# Editing a minibinder against a Fibrobacter phage tail assembly chaperone

The target is the phage tail assembly chaperone protein (E, or 41 or 14) from Fibrobacter, or possibly one domain of it.

Target sequence: MQYKFKKPFKFGNETIETVELKEEFNTGDMIRITNAEGTGDKMGAMLVAATGWPLPKVAQISIPDSIAISKIVTPFFGFGEAESLET

Starting binder: SARENKLSFLMAVGGNSVEALEQGDLSELTPEDIEFGYRTYNAFRRAMNGPDAPPVPVSQDPDDVKATLREFKRDIEAAQ

The two are predicted to dock like this:
Amino acid sequence: MQYKFKKPFKFGNETIETVELKEEFNTGDMIRITNAEGTGDKMGAMLVAATGWPLPKVAQISIPDSIAISKIVTPFFGFGEAESLET
Amino acid sequence: SARENKLSFLMAVGGNSVEALEQGDLSELTPEDIEFGYRTYNAFRRAMNGPDAPPVPVSQDPDDVKATLREFKRDIEAAQ
């Protein structure tokens, strides 16, 4: 699934305007999120899982874009949307 | 366990909103982003405290949002 950034950013010699978000996640993705210490590192691990990008690249993603990506990928992790009782 | 995975994922999602608080820049968040943050926190509270944990009501008031984000951050730190 292609996502267009609200706030494009530069990484190396490239301006990053879009990313192909994964729609399938495995146990390894969850293990890396679970083992990360602190909310910042867990957020980073989730973004790495969603984008397939290295941590220095996902660290450049703006906060509004990080929230938008989280909303998109939450159902694919099998938790549904973060609403009411189950998510 | 499934509960631990859910808690860790909710902490990851909540990290977005906590980071926005720590940078002092909530102005670029839409009302939908704020609602999502509350749903995330209330799901976290139920995962930690049980299905009957009272929800924090959604508010679009920046002072209420900041107070709730500080509470979320404290709860995450206590859970770790």
């Amino acid at each position: 699934m292609q996502y267009k950034f609200k706030k494009p950013f530069k990484f190396g010699n490239e301006t990053i305007e879009t990313v192909e978000l994964k729609e399938e996640f495995n146990t390894g993705d969850m293990i890396r999120i679970t083992n990360a210490e602190g909310t910042g590192d867990k957020m980073g691990a989730m973004l790495v899982a969603a984008t397939g990008w290295p941590l220095p690249k996902v660290a450049q993603i703006s906060i509004p874009d990080s929230i938008a990506i989280s909303k998109i990928v939450t159902p694919f992790f099998g938790f549904g949307e973060a609403e009411s009782l189950e998510t | 366990s499934a509960r631990e995975n859910k808690l860790s994922f909710l902490m990851a999602v909540g990290g977005n909103s906590v980071e926005a608080l720590e940078q002092g820049d909530l102005s670029e968040l839409t009302p939908e982003d704020i609602e999502f943050g509350y749903r995330t926190y209330n799901a976290f509270r139920r995962a930690m405290n049980g299905p009957d944990a009272p929800p924090v009501p959604v508010s679009q008031d920046p002072d209420d949002v900041k107070a709730t984000l500080r509470e979320f951050k404290r709860d995450i730190e206590a859970a770790q």

Every structure and every effect on binding described here is a model's prediction, and none has been measured.

## Helix 1 and the polar contacts of helix 2

The first mutant combines N5F, S8W and M11S, and predicted binding falls sharply. In the starting design, which is its parent, binder N5, S8 and M11 rest against target M30, T34 and K42, respectively. The model cannot place the mutant reliably, so its contacts are unknown. Two new aromatic rings may crowd this face of helix 1, but losing the methionine could also matter.

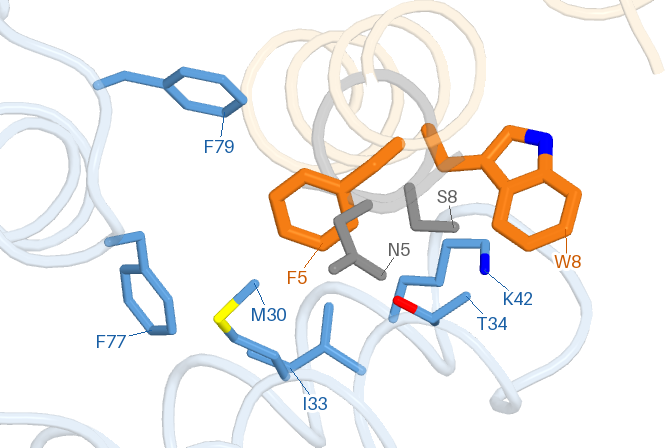
N5F and S8W near target M30, T34 and K42, with old side chains in gray, new ones in orange and target residues in blue. In every panel, a dashed line is a polar contact in that particular model; the text follows the consensus of the predictions, so the two can differ.

With M11L and D33K, the binder also underperforms badly in silico. Binder D33 lies against target I67 and forms a salt bridge with target K71, so a lysine could turn attraction into repulsion. No dependable complex emerges to support this, and M11L alters a contact with target K42 at the same time.

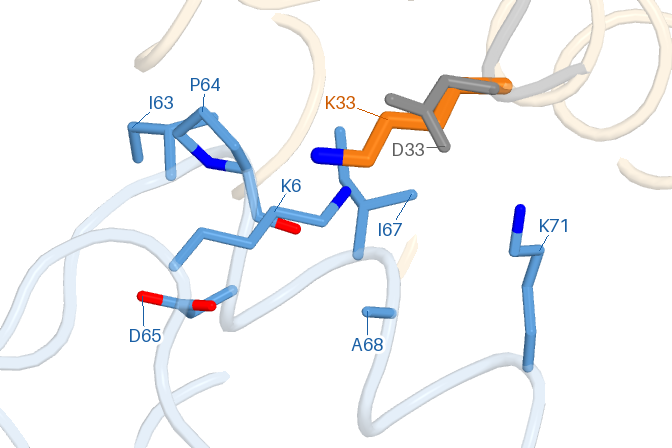
D33K laid onto the parent's pose, near target K6, I67 and K71.

A20K with R46Y makes the design far less likely to bind, by the model. Binder A20 only grazes target I63, while R46 donates hydrogen bonds to the backbone of target S84 and L85, which tyrosine would struggle to reproduce. The mutant's placement is again too uncertain to confirm a cause, and the starting design remains the parent.

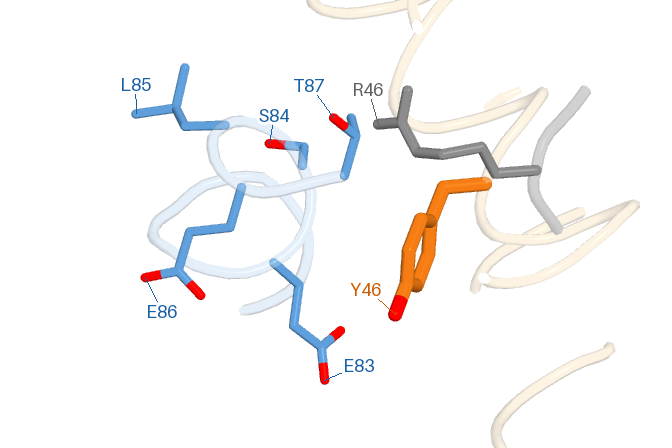
R46Y beside target S84, L85 and E86.

## Around target M30, T34 and I67

The mutant carrying N5Q and S17F outperforms the parent in silico by a wide margin. Binder Q5 keeps the contact with target M30. S17 has no steady partner, whereas F17 reaches target I67, and elsewhere binder E4 meets target T34 and S8 hydrogen-bonds to target K42. Covering an isoleucine with an aromatic ring is a plausible source of the gain, though the edits are not tested separately. Both are carried forward.

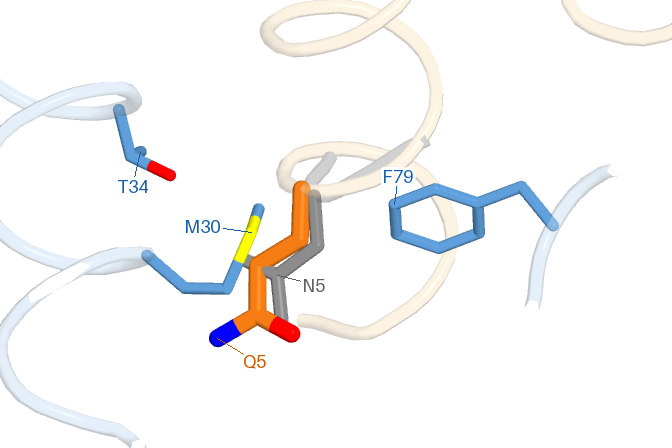
N5Q among target M30, T34 and F79.

K6R and S8A together leave predicted binding essentially unchanged. Binder R6 stays against target F79 and adds a salt bridge to target E83. A8 gives up the hydrogen bond to target K42 but touches I33, T34 and K42. Meanwhile, binder R39 comes close to the like-charged target K71. Gains and losses may cancel, and the parent stays.

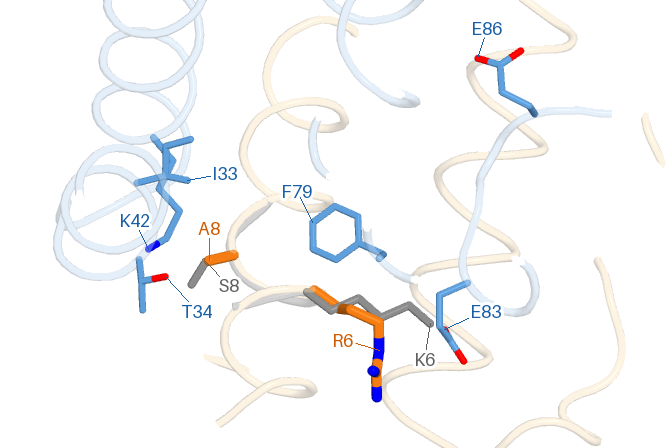
S8A and K6R with target I33, T34, K42, F79 and E83.

When S8A is paired with D33E, predicted binding improves, and this mutant becomes the parent. A8 again loses the hydrogen bond while staying against target T34 and K42. By this stage binder D33 forms its salt bridge with target K6; the longer E33 keeps that bridge and the I67 contact, and also reaches target A68. Binder D25 and L29 gain target P64, and F36 gains target T74, although contacts with target M46 and T39 are lost. Extra reach with the same charge may be what helps, but D33E is never tried alone.

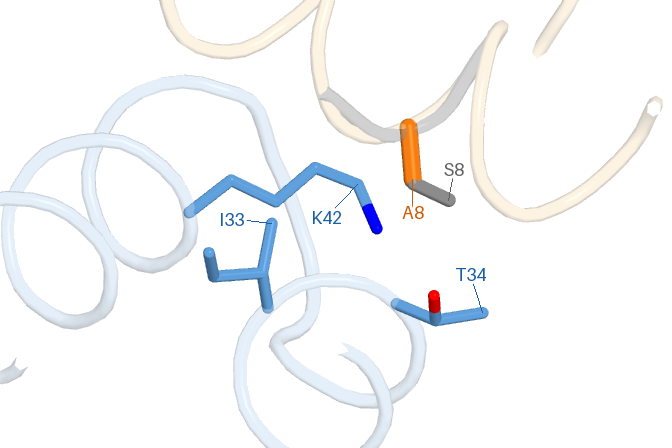
S8A next to target I33, T34 and K42.

## The middle of helix 1 and the rim

Next come F9Y, L16N's neighbour-facing position changed by N16L, and G37A, which make the binder more likely to bind, by the model. Binder Y9 retains target M46, T74 and F77, loses M30 and F79, and adds a hydrogen bond to T74. L16 sacrifices the asparagine's hydrogen bonds to target S66 and S70 but still sits against M43, S66 and I67, a largely nonpolar patch that should suit leucine. A37 makes no steady target contact, and binder Q80 gains a hydrogen bond to target T39. All three edits pass into the parent.

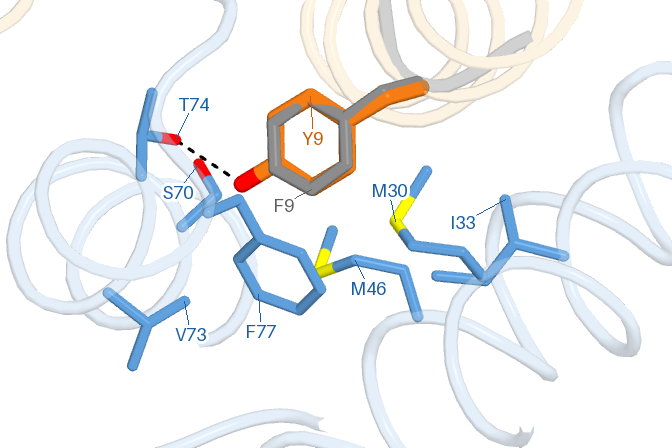
F9Y surrounded by target M46, T74 and F77.

Predicted binding is reduced by L16Q with E32M. Binder Q16 restores hydrogen bonds to target S70 and the S66 backbone, and M32 settles against target K71, which E32 hardly reaches. The bond from binder Q80 to target T39 disappears. One reading is that the new hydrogen bonds do not repay the cost of stripping water from an amide, though removing a negative charge near target K71 could also hurt.

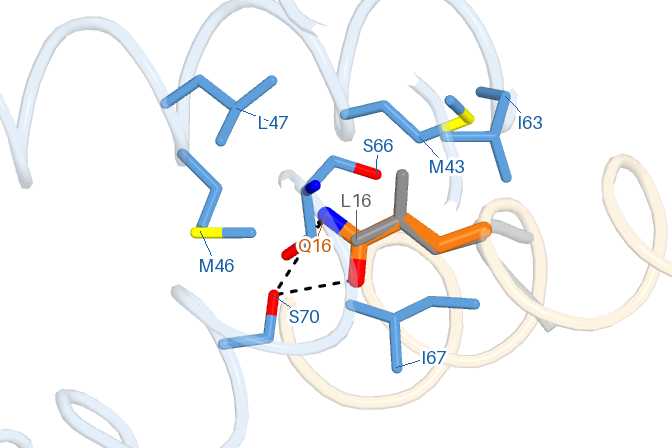
L16Q facing target M43, S66, I67 and S70.

A mutant with E4A, D25L and A53V performs about as well as the parent in silico and is not kept. Binder A4 loses most of the glutamate's contact with target T34, L25 touches target P64 as D25 does, and position 53 has no steady contact either way. These peripheral sites appear tolerant of such edits.

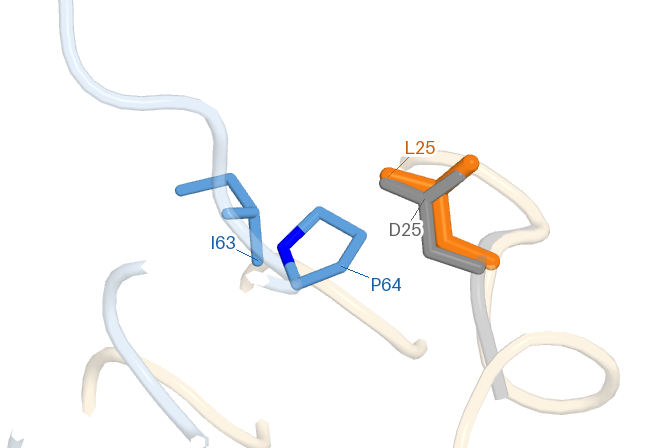
D25L beside target I63 and P64.

The combination of Q5A, Y9F and G15Q underperforms in silico. Binder A5 no longer reaches target M30, and F9 keeps the ring's contacts without the hydrogen bond to target T74. Q15 adds contact with target M43 and hydrogen-bonds to T39, while binder Q80 loses its own bond there and M11 shifts from target K42 to T39. Either the lost M30 contact or this rearrangement could contribute to the decline.

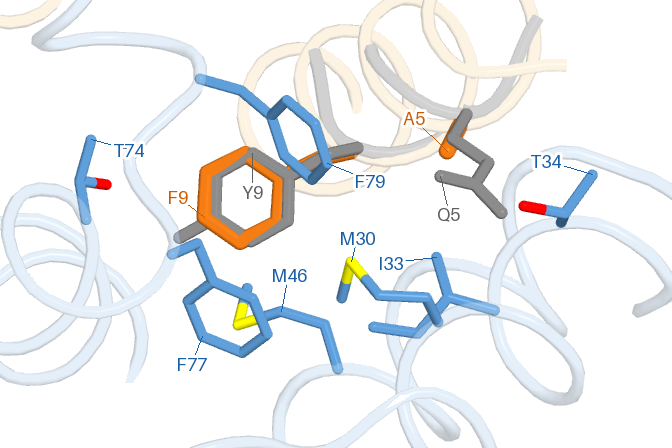
Y9F and Q5A with target M30, M46, T74 and F77.

A12Y and Q80S cause a large drop in predicted binding. The small binder A12 lies against target K42, whereas Y12 meets target T39, G40 and M43. Further along the helix, Q5 loses target M30 and A8 loses target I33 and K42, which suggests that the bulky ring displaces helix 1. S80 also forfeits the hydrogen bond to target T39.

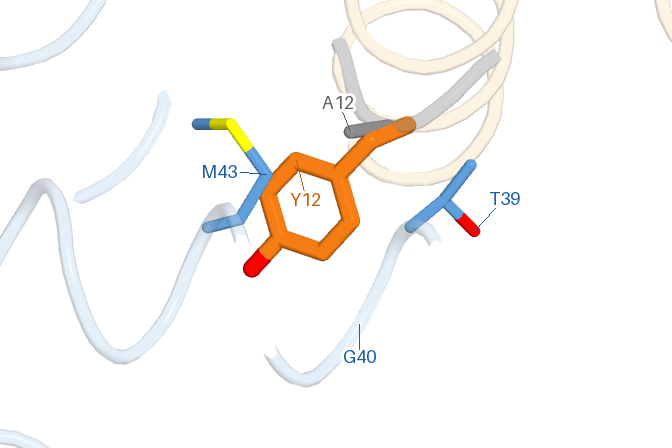
A12Y near target T39, G40 and M43, with the parent laid onto the mutant's pose.

Restoring three starting residues through Y9F, L16N and F17S leaves the design much less likely to bind, by the model. Binder F9 loses the hydrogen bond to target T74 but touches F79, and N16 regains bonds to target S66 and S70. S17 cannot reach target I67, and binder D25 and E28 both come away from target P64. Recovered hydrogen bonds seem a poor substitute for nonpolar cover from positions 16 and 17.

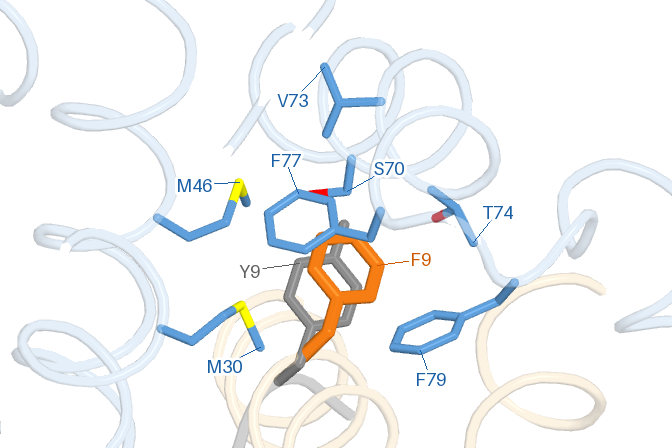
Y9F among target M46, T74, F77 and F79.

With Y9F and D25L, predicted binding holds steady, and the parent is retained. Binder F9 still contacts target M46, T74 and F77, while L25 touches target I63 as well as P64. Since D25L also appears in an earlier neutral mutant, the tyrosine hydroxyl is probably dispensable. That points to the accompanying edits in the other two Y9F mutants as the likelier causes of their losses.

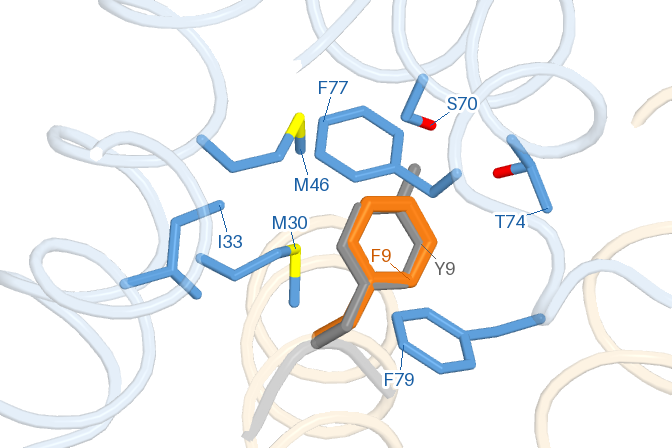
Y9F against target M46, T74 and F77.

## Target K42 and the surface from I63 to I67

A8E with F17I strongly underperforms the parent in silico. Binder E8 forms a salt bridge with target K42 but gives up alanine's close fit against I33 and T34. I17 still touches target I67, yet binder L16 and E33 both lose that residue, and M11 loses target K42. The new charge pair apparently cannot offset looser packing, which either edit might cause.

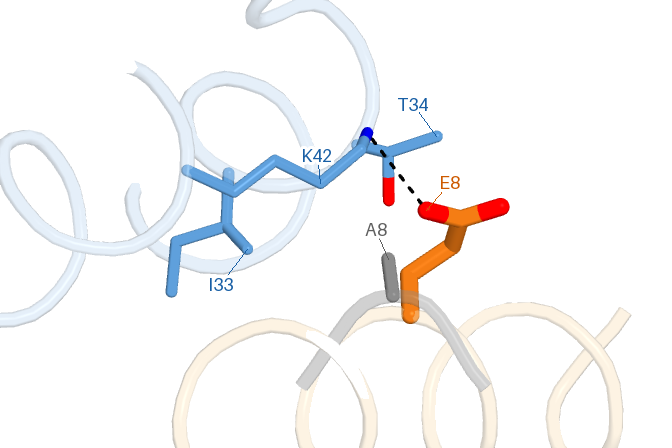
A8E beside target I33, T34 and K42.

For D25W and I76K, the model calls binding far less likely. Binder W25 extends from target P64 to K7 and I63, but F17 and E33 lose target I67. Binder I76 only brushes target T39; K76 has no steady contact, and the Q80 hydrogen bond to T39 is gone. The tryptophan may gain rim contacts at the expense of central ones, or the lysine may disturb helix 3.

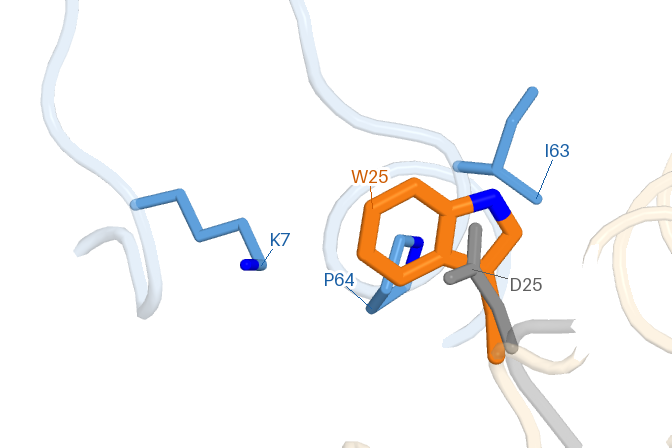
D25W near target K7, I63 and P64.

K6R and L16F make no appreciable difference to predicted binding and are not carried forward. Binder R6 rests against target F79, as the lysine does. F16 keeps leucine's contacts with target M43, S66 and I67 and adds L47, so this patch seems to accept a larger nonpolar group without rewarding it.

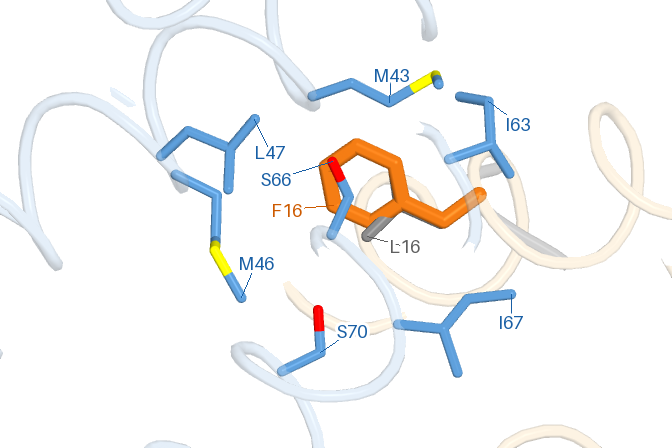
L16F among target M43, L47, S66 and I67.

## The interface as a whole

The best design carries N5Q, S8A, F9Y, N16L, S17F, D33E and G37A. It far outperforms the starting binder in silico, and the model is confident in its interface.

Final binder: SAREQKLAYLMAVGGLFVEALEQGDLSELTPEEIEFAYRTYNAFRRAMNGPDAPPVPVSQDPDDVKATLREFKRDIEAAQ

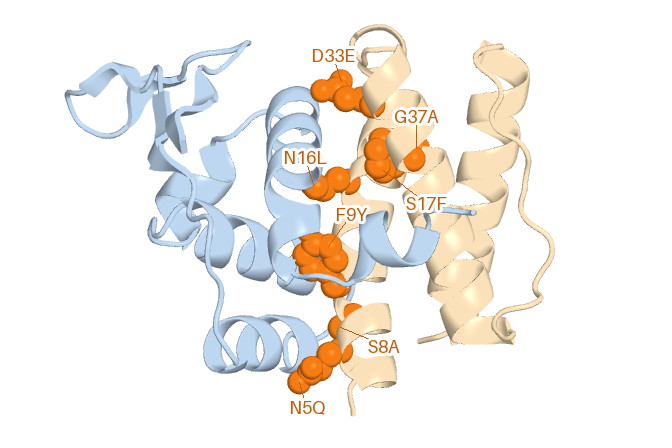
The final complex, with the target in pale blue, the binder in pale orange and side chains that differ from the start as orange spheres.

Because the edits come in groups, the preferences at single positions are inferences. The predictions favor a largely nonpolar face on binder helix 1: tyrosine or phenylalanine at position 9 against target M46, T74 and F77, leucine or phenylalanine at 16 against target M43 and I67, and phenylalanine at 17 over target I67. They also favor small residues at 8 and 12 beside target K42, and glutamine at 5 to reach target M30. On helix 2, the favored design has glutamate at 33 near a target lysine, with F36 against target S70, K71 and T74.

The predictions disfavor mutants that put bulk at binder position 8 or 12, a polar amide at 16, a positive charge at 33, or tryptophan at 25 together with lysine at 76. On this target, an added hydrogen bond or salt bridge is not expected to pay for lost packing, particularly around target I67 and K42.